Editing an antibody against a DUF2835 family protein

An arginine on one of the target's helices sits where several side chains of an antibody's light chain converge. The target is a DUF2835 family protein from Shewanellaceae, possibly just one domain of it, and the binder is an antibody Fv. Every structure and outcome here comes from computation, and no affinity has been measured.

Target sequence: MEFTFSISVSAKQYLAFYQGAATHVDVIDDTGRHLQINARYFRSFVTVSGIQGRFKLTLDSNGSFIELNRL

Starting design: VH: EVQLQQSGTVLARPGASVKMSCEASGYVSSDDEMHWVKQRPGQGLEWIGAIELENGLTSYIQKFKGKAKLTAVTSTTSVYMELSSLTNEDSAVYYCTLESFRTGNYYWGQGTLVTVSA VL: EIVLTQSPVTLSVTPGDSVSLSCRASRDIVYFLHWFQQTSHESPRLLIKYATTRASGIPSRFSGSGSGTDFTLSINSVETEDFGMYFCQQSKTNVYTFGGGTKLEIK

Structure prediction before any mutation:
């Protein structure tokens, strides 16, 4: 299963996940589906500008995480 | 408070494999990760790899790919590390440490001593 | 893999001195840098997380600063229980690394 979406999270907002704010990022994909993605999967994409851009989430047939790629 | 209990001292011969355990008690979230760290006598800390408790997804530093294998039993919050093809260089203390995703805190096991000798 | 270089390797001080320990990353790790202390033959303990945030129960004489590639752990007025090893660790990617450590010893 593949999902594409846009995200914009500042570096400070991302740090808040590690300080107890929440564990998952809520997004709406390009087809209107609601996703809760564990914030940890964005970590390698974080810069001083936070997380900005378009991404593709890949899940297996059971809905388990496979990969997250920048588009 | 989370507590980690590691399995006991291992005496092994070169070429053998060892499997050690780390069991968490107290509150552990499925979002947490169990990490493994090597420390040879008088040496620093060396990160081996980690396993996500929810899904068993693993990551390893290149040196330990094919050397270490992490597994988890999702029903019991137990994690295992298997080291294969042991050499004298594998003689060390091996720590497990639980990284709390929500807080960024670390909880450490007491360490497992592995001694490899002919 | 991201290399962390700690300096100095050894730091000899008298209790009451204030000291700074350096950790330099081989590439930009934003704020994904943590400091651990290991005294005697005990398990390490977390001092500072995410470059600047003191972990729970850590005395205020410990502080962290820096971002990007250059990070500092400061100990204001070293106490006798502070002697031991200090390690930095990065968590920028799913492959973590430790620095080589700094030994803080009594002069």
């Amino acid at each position: 299963m593949e999902f594409t979406f846009s995200i914009s999270v500042s570096a400070k907002q991302y740090l808040a996940f590690y300080q107890g704010a929440a564990t998952h990022v809520d997004v709406i994909d390009d087809t209107g589906r609601h996703l809760q993605i564990n914030a940890r999967y964005f970590r390698s994409f974080v810069t001083v500008s936070g997380i900005q851009g378009r991404f593709k989430l890949t899940l297996d047939s059971n809905g388990s995480f496979i990969e997250l790629n920048r588009l | 408070e989370v507590q980690l209990q590691q399995s006991g001292t291992v005496l092994a011969r070169p070429g053998a494999s060892v499997k050690m355990s780390c069991e968490a008690s107290g509150y552990v979230s499925s979002d947490d990760e169990m990490h493994w760290v090597k420390q040879r006598p008088g040496q620093g800390l060396e990160w081996i790899g980690a396993i996500e408790l929810e899904n068993g997804l693993t990551s390893y530093i290149q040196k330990f790919k094919g050397k270490a294998k992490l597994t988890a039993v999702t029903s019991t919050t137990s994690v295992y590390m298997e080291l294969s093809s042991l050499t004298n260089e594998d003689s060390a203390v091996y720590y497990c440490t639980l990284e709390s995703f929500r807080t960024g805190n670390y909880y450490w096991g007491q360490g497992t001593l592995v001694t490899v000798s002919a | 893999e991201i290399v962390l270089t700690q300096s100095p390797v050894t730091l000899s001080v008298t209790p009451g001195d204030s000291v700074s320990l350096s950790c330099r990353a081989s590439r930009d790790i934003v704020y994904f840098l943590h400091w651990f202390q290991q005294t005697s033959h005990e398990s390490p303990r977390l001092l500072i997380k995410y470059a600047t945030t003191r972990a729970s129960g850590i005395p205020s004489r410990f502080s962290g600063s820096g971002s990007g590639t250059d990070f500092t752990l400061s100990i204001n007025s070293v106490e006798t229980e502070d002697f031991g090893m200090y390690f930095c660790q990065q968590s920028k990617t799913n492959v973590y690394t430790f620095g080589g450590g700094t030994k803080l010893e009594i002069k």

Residues are numbered sequentially along each chain, not by an antibody scheme. Binder residues are marked heavy or light, and edits belong to the binder.

The arginine is the target's Arg43. The light chain covers it, the stretch that follows through Thr47, and a helical face bearing Ala11, Tyr14, Leu15 and Tyr18. The heavy chain mainly meets the target's Thr23, Asn38, Arg40, Tyr41 and Phe65. Each design edits the incumbent, the best design so far, and is compared with it.

1. What happens when two phenylalanines become isoleucines, heavy F101I and light F32I? Heavy Phe101 lies against the target's Tyr18, Thr23, Ala39 and Arg40, and light Phe32 against its Tyr14, Arg43 and Val46. Prediction: the modelled interface deteriorates, and the starting design remains the incumbent. Heavy Ile101 keeps only target Arg40 and light Ile32 only target Arg43, while heavy-chain hydrogen bonds to the target's Gly20, Asn38 and Tyr41 disappear. A short, branched side chain probably cannot span what a ring does, though the two edits cannot be weighed separately.

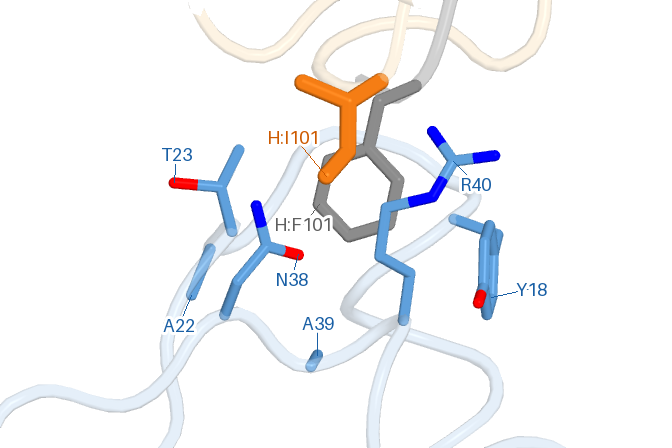
Heavy F101I beside the target's Tyr18, Thr23, Ala39 and Arg40, with the old side chain gray, the new one orange and target residues blue. These views use one predicted model apiece and draw its polar contacts as dashes; the text counts only contacts that most of the models share.

2. How does heavy R102Y/Y106F fare with light T52S? Heavy Arg102 makes a backbone-to-backbone hydrogen bond with the target's Gly20, while the other two residues have no steady contact. Prediction: predicted affinity falls, so the edits are dropped. Heavy Tyr102 only grazes the target's Phe17, Tyr18, Gly20 and Thr23, and the other positions stay out of contact. The ring may displace the loop's backbone without finding a snug place of its own.

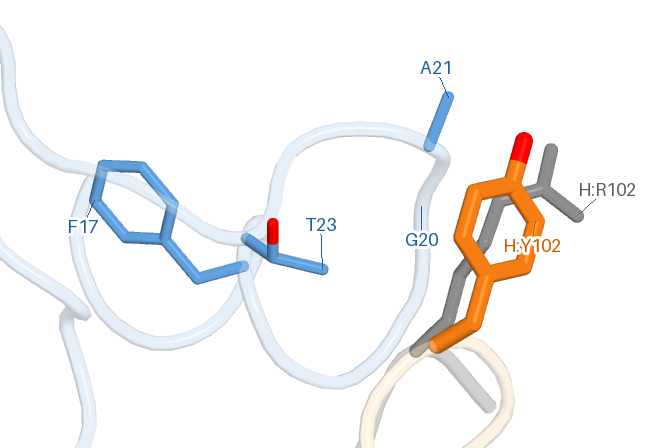
Heavy R102Y near the target's Phe17, Gly20, Ala21 and Thr23.

3. What follows from light V30S/F32V/Y96K? Light Val30 rests on the target's Thr47, light Phe32 spans its Tyr14, Arg43 and Val46, and light Tyr96 both leans on and hydrogen-bonds to its Arg43. Prediction: the modelled interface deteriorates, and the incumbent stays. The antibody adopts a different pose, with light Ser30 and Lys96 out of steady contact and light Val32 just brushing target Ser44. Removing both rings around the arginine, and bringing a positive charge near it, plausibly undermines the original pose.

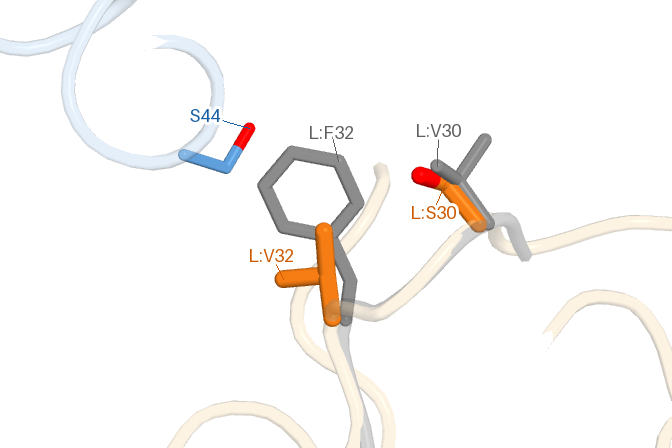
Light F32V and V30S with the target's Ser44, the old binder laid onto the new pose.

4. What does light I29V/S91F do? Light Ile29 has no steady contact, and light Ser91 hydrogen-bonds through its backbone to the target's Arg43. Prediction: predicted affinity rises, and this design becomes the incumbent. Light Phe91 keeps the bond and also lies against Arg43, while light Val29 stays off the target. Light Lys92 gains a backbone-to-backbone bond with target Ser44, although light Tyr31 loses its packing against target Ala11, and light Tyr96 its packing against Arg43. An aromatic face suits arginine's flat, charged end, making S91F the likelier contributor, but it is not tested alone.

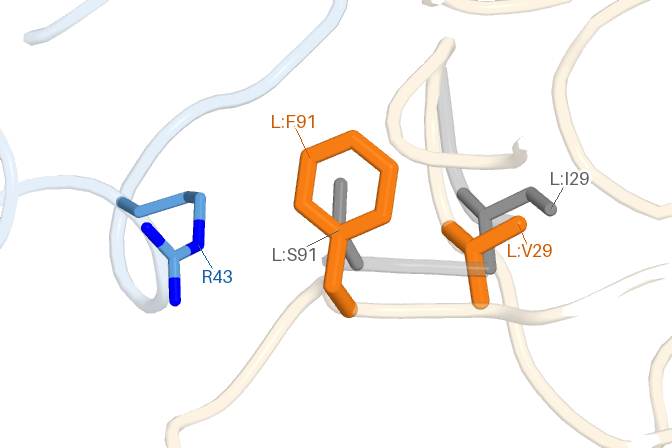
Light S91F and I29V with the target's Arg43.

5. How does the interface respond to light K92L/T93I? Light Lys92 hydrogen-bonds to the backbone of the target's Arg43, Ser44 and Val46, and light Thr93 touches Ser44. Prediction: it deteriorates sharply in the model, and neither edit is kept. Light Leu92 contacts only Arg43, by packing and a backbone bond, and light Ile93 still touches Ser44. Neighbouring light residues gain nonpolar contacts, to no avail. Lysine's amino group can donate hydrogen bonds to the carbonyls exposed at the end of a helix, a job leucine's side chain cannot do.

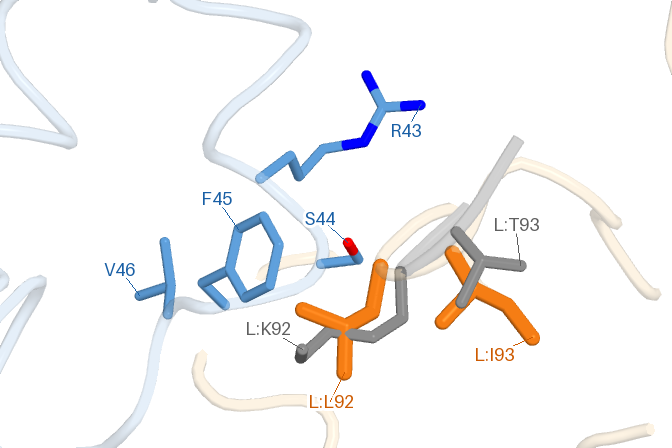
Light K92L and T93I beside the target's Arg43, Ser44, Phe45 and Val46.

6. What about light T53F/K92L? Light Thr53 has no steady contact, and light Lys92 holds the target's backbone from Arg43 to Val46. Prediction: predicted affinity falls steeply, leaving the incumbent in place. The model cannot place the antibody reliably, so there are no new contacts to interpret. Sharing K92L with design 5 points to the lost lysine, although T53F may add to the damage.

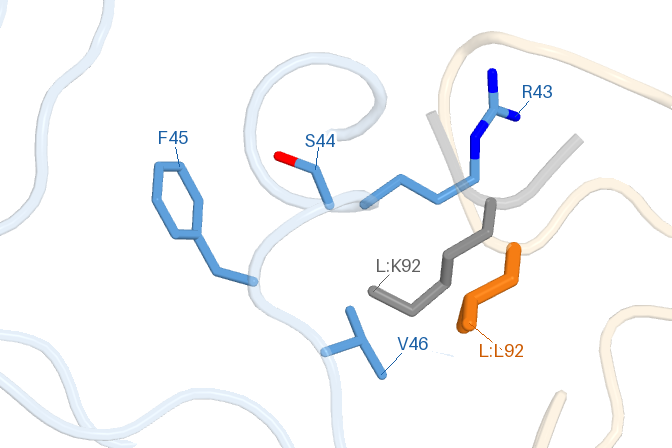
Light K92L with the target's Arg43, Ser44, Phe45 and Val46.

7. Where does light F91Q/K92A lead? Light Phe91 covers the target's Arg43 and bonds to it through the backbone, next to the hydrogen bonds of light Lys92. Prediction: the modelled interface deteriorates greatly, and both edits are discarded. Light Gln91 only skims Arg43, and light Ala92 skims Arg43 and Ser44. Alanine is small and leucine bulky, yet both accompany large losses, which suggests that the missing amino group matters more than size.

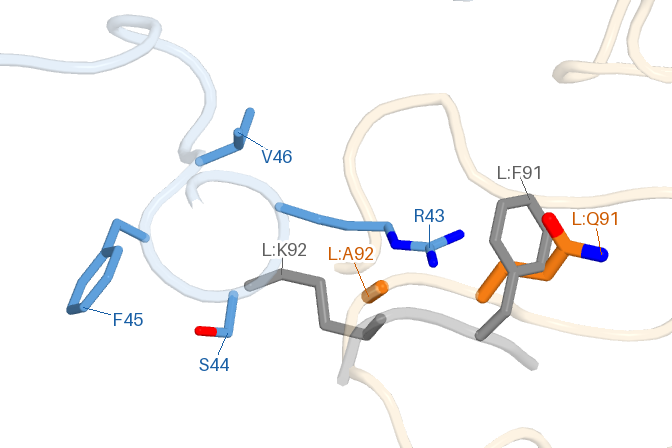
Light K92A and F91Q beside the target's Arg43, Ser44, Phe45 and Val46.

8. What is the effect of heavy R102S with light Y31F? In the incumbent, heavy Arg102 bonds to the backbone of the target's Gly20 and touches its Thr23, while light Tyr31 rests on its Leu15. Prediction: predicted affinity holds about level, and the incumbent is retained. Heavy Ser102 makes only glancing contact with Gly20, and light Phe31 keeps Leu15. Neither the arginine nor the tyrosine's hydroxyl seems essential here, so design 2 probably suffers from something beyond losing the arginine side chain.

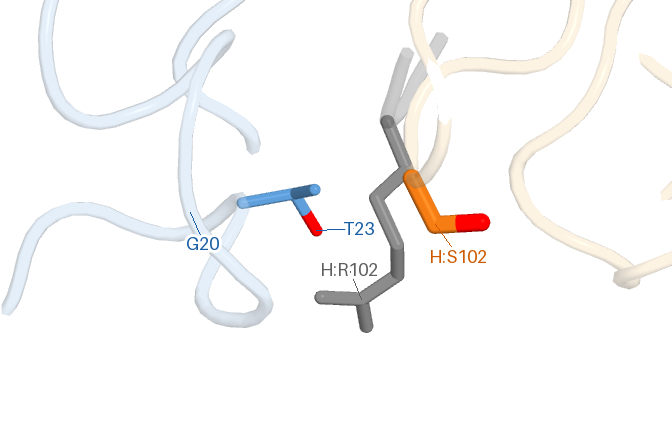
Heavy R102S near the target's Gly20 and Thr23.

9. What comes of heavy D31W with light F91Q? Heavy Asp31 hydrogen-bonds to the target's Asn38 and, through its backbone, to Arg40, while light Phe91 lies on the target's Arg43. Prediction: predicted affinity falls, so the incumbent stands. Heavy Trp31 keeps the Arg40 bond and trades the Asn38 bond for packing against the target's Thr23, His24, Ile37 and Asn38. Light Gln91 retains both kinds of contact with Arg43. The contacts do not readily explain the loss; glutamine may be a poorer partner than a ring, or tryptophan may fit this largely polar patch badly.

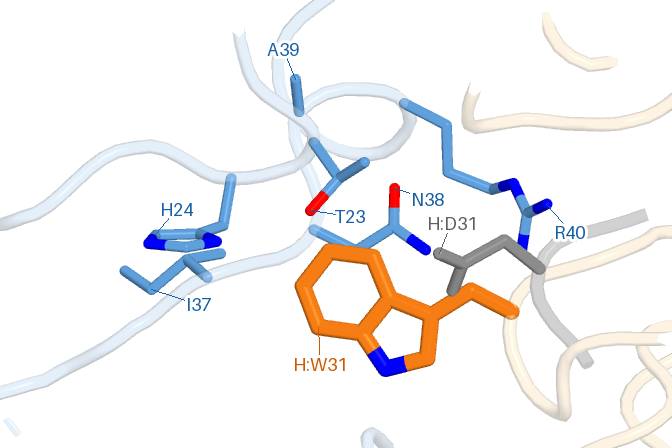
Heavy D31W among the target's Thr23, His24, Ile37, Asn38 and Arg40.

10. How does heavy N105D do alongside light Y50Q? Heavy Asn105 has no steady contact, and light Tyr50 touches the target's Tyr18. Prediction: the modelled interface improves, giving a new incumbent. Light Gln50 reaches both Leu15 and Tyr18 on the target, while heavy Asp105 stays clear. Light Phe91 now meets Tyr18 too, and light Tyr31 regains target Ala11. Light Tyr96 loses its bond to target Arg43, and light Lys92 its backbone-to-backbone bond with target Ser44. A slimmer residue at light 50 may let the helix settle closer, though the added charge could also contribute.

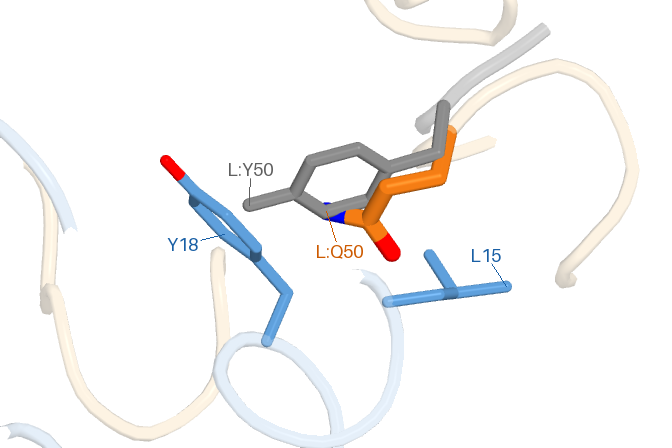
Light Y50Q beside the target's Leu15 and Tyr18.

11. What happens with light F32L/F91N? Light Phe32 contacts the target's Tyr14, Arg43 and Val46, and light Phe91 bridges its Tyr18 and Arg43. Prediction: there is a large fall in predicted affinity, and the edits are set aside. Light Leu32 and Asn91 both retain only Arg43. Light Lys92 also shifts, losing its bonds to the backbone of Arg43 and Val46 despite gaining other contacts. The rings probably both fill the space between the target's helices and help position the lysine.

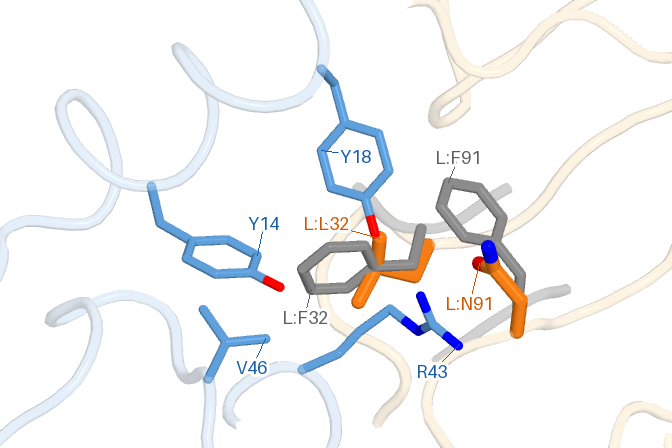
Light F32L and F91N with the target's Tyr14, Tyr18, Arg43 and Val46.

12. What does heavy F101M bring with light Q50V? Heavy Phe101 lies against the target's Tyr18, Thr23, Ala39 and Arg40, and light Gln50 against its Leu15 and Tyr18. Prediction: predicted affinity rises, and both edits pass into the incumbent. Heavy Met101 keeps only Arg40, while light Val50 keeps both partners. Light Phe32 gains target Tyr18, and light Tyr96 recovers its bond to target Arg43. Valine plausibly suits this nonpolar patch better than glutamine, though the credit cannot be divided. Heavy 101 sheds the same contacts as in design 1, so that earlier loss may owe more to light F32I.

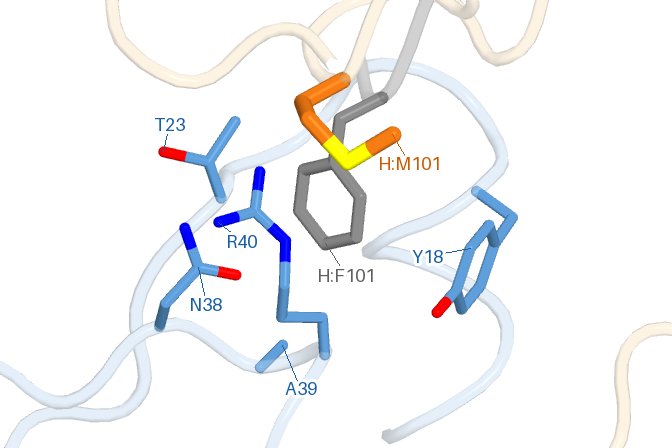
Heavy F101M beside the target's Tyr18, Thr23, Ala39 and Arg40.

13. How does heavy R102I/T103E/Y106F turn out? Heavy Arg102 now merely brushes the target's Gly20 and Thr23, heavy Thr103 brushes its Tyr18, and heavy Tyr106 has no steady contact. Prediction: the modelled interface improves, and this design takes over as incumbent. Heavy Ile102 grazes Thr23, and the other two have no steady contact. Heavy Met101 leaves target Arg40, and light Tyr96 loses its bond to target Arg43. The contacts do not explain the gain; a more negative loop might suit a site bearing these arginines.

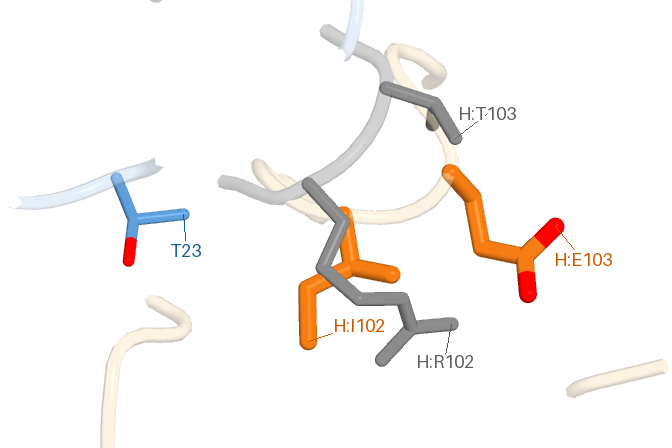
Heavy R102I and T103E with the target's Thr23.

14. What follows from heavy E103D with light V50Y? Heavy Glu103 has no steady contact, and light Val50 sits against the target's Leu15 and Tyr18. Prediction: the modelled interface deteriorates markedly, so the incumbent carries on. Light Tyr50 touches only Tyr18, and heavy Asp103 remains out of contact. Light Tyr31 loses its packing against target Ala11, and light Phe91 against Tyr18. This reverses gains seen in design 10, supporting the inference that tyrosine is too bulky here once light Phe91 is present.

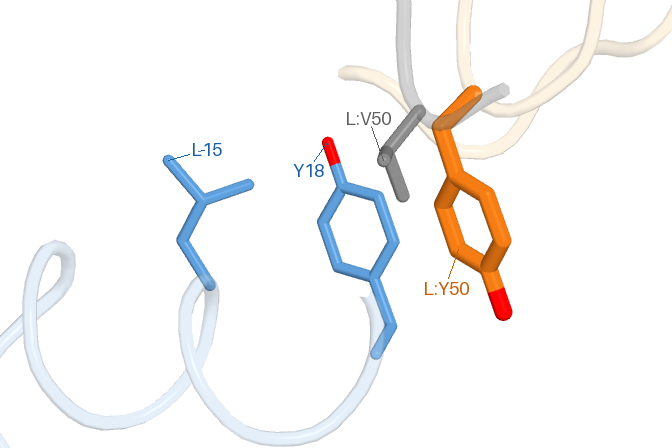
Light V50Y beside the target's Leu15 and Tyr18.

15. What is the result of heavy D31I/I102V? Heavy Asp31 hydrogen-bonds to the target's Thr23 and, through its backbone, to Arg40, while heavy Ile102 grazes Thr23. Prediction: predicted affinity is essentially unchanged, and the incumbent remains. Heavy Ile31 keeps the backbone bond and packs against Thr23, heavy Val102 has no steady contact, and heavy Glu33 loses its packing against Arg40. Packing seems able to replace the aspartate's side-chain bond, and the backbone bond survives with every residue tried here.

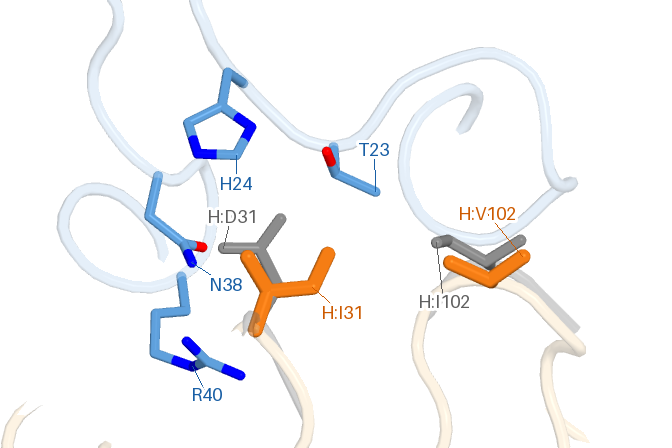
Heavy D31I and I102V with the target's Thr23, His24, Asn38 and Arg40.

The best overall is design 13, carrying heavy F101M/R102I/T103E/N105D/Y106F and light I29V/Y50V/S91F. Its predicted affinity is far above that of the start, and its interface is modelled with confidence.

Final design: VH: EVQLQQSGTVLARPGASVKMSCEASGYVSSDDEMHWVKQRPGQGLEWIGAIELENGLTSYIQKFKGKAKLTAVTSTTSVYMELSSLTNEDSAVYYCTLESMIEGDFYWGQGTLVTVSA VL: EIVLTQSPVTLSVTPGDSVSLSCRASRDVVYFLHWFQQTSHESPRLLIKVATTRASGIPSRFSGSGSGTDFTLSINSVETEDFGMYFCQQFKTNVYTFGGGTKLEIK

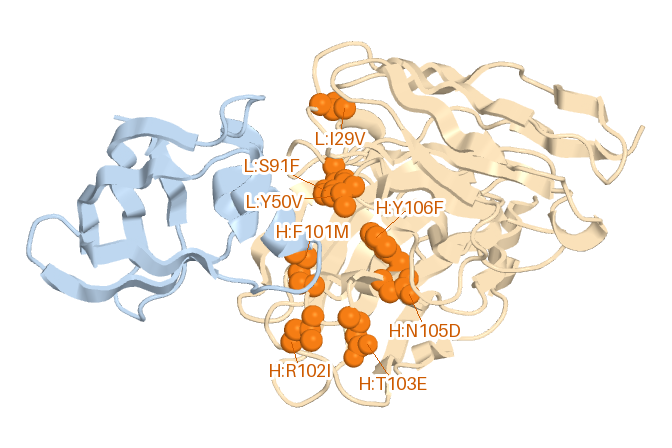
The whole final complex, with the target pale blue, the binder pale orange and side chains that differ from the start as orange spheres.

The predictions favor a light chain that surrounds the target's Arg43 with aromatic rings and hydrogen-bonds to the backbone beside it. That means lysine at light 92 for the backbone of Arg43, Ser44 and Val46, phenylalanine at light 32 for Tyr14, Arg43 and Val46, and phenylalanine at light 91 for Tyr18 and Arg43. They also favor a compact residue such as valine at light 50, against the target's Leu15 and Tyr18, and accept either tyrosine or phenylalanine at light 31.

In the final model, heavy Glu33 and Glu52 form salt bridges with the target's Arg40, heavy Glu52 and Asn55 bond to its Tyr41, and heavy Leu57 covers its Phe65, though none of these is tested by an edit. Heavy 31 and 102 appear more tolerant, except perhaps of large rings, and methionine serves at heavy 101, where it ends up against target Tyr18. With the caveat that edits always come in combination, the predictions argue against replacing light Lys92 with a nonpolar residue, removing the rings at light 32 and 91, or restoring tyrosine at light 50.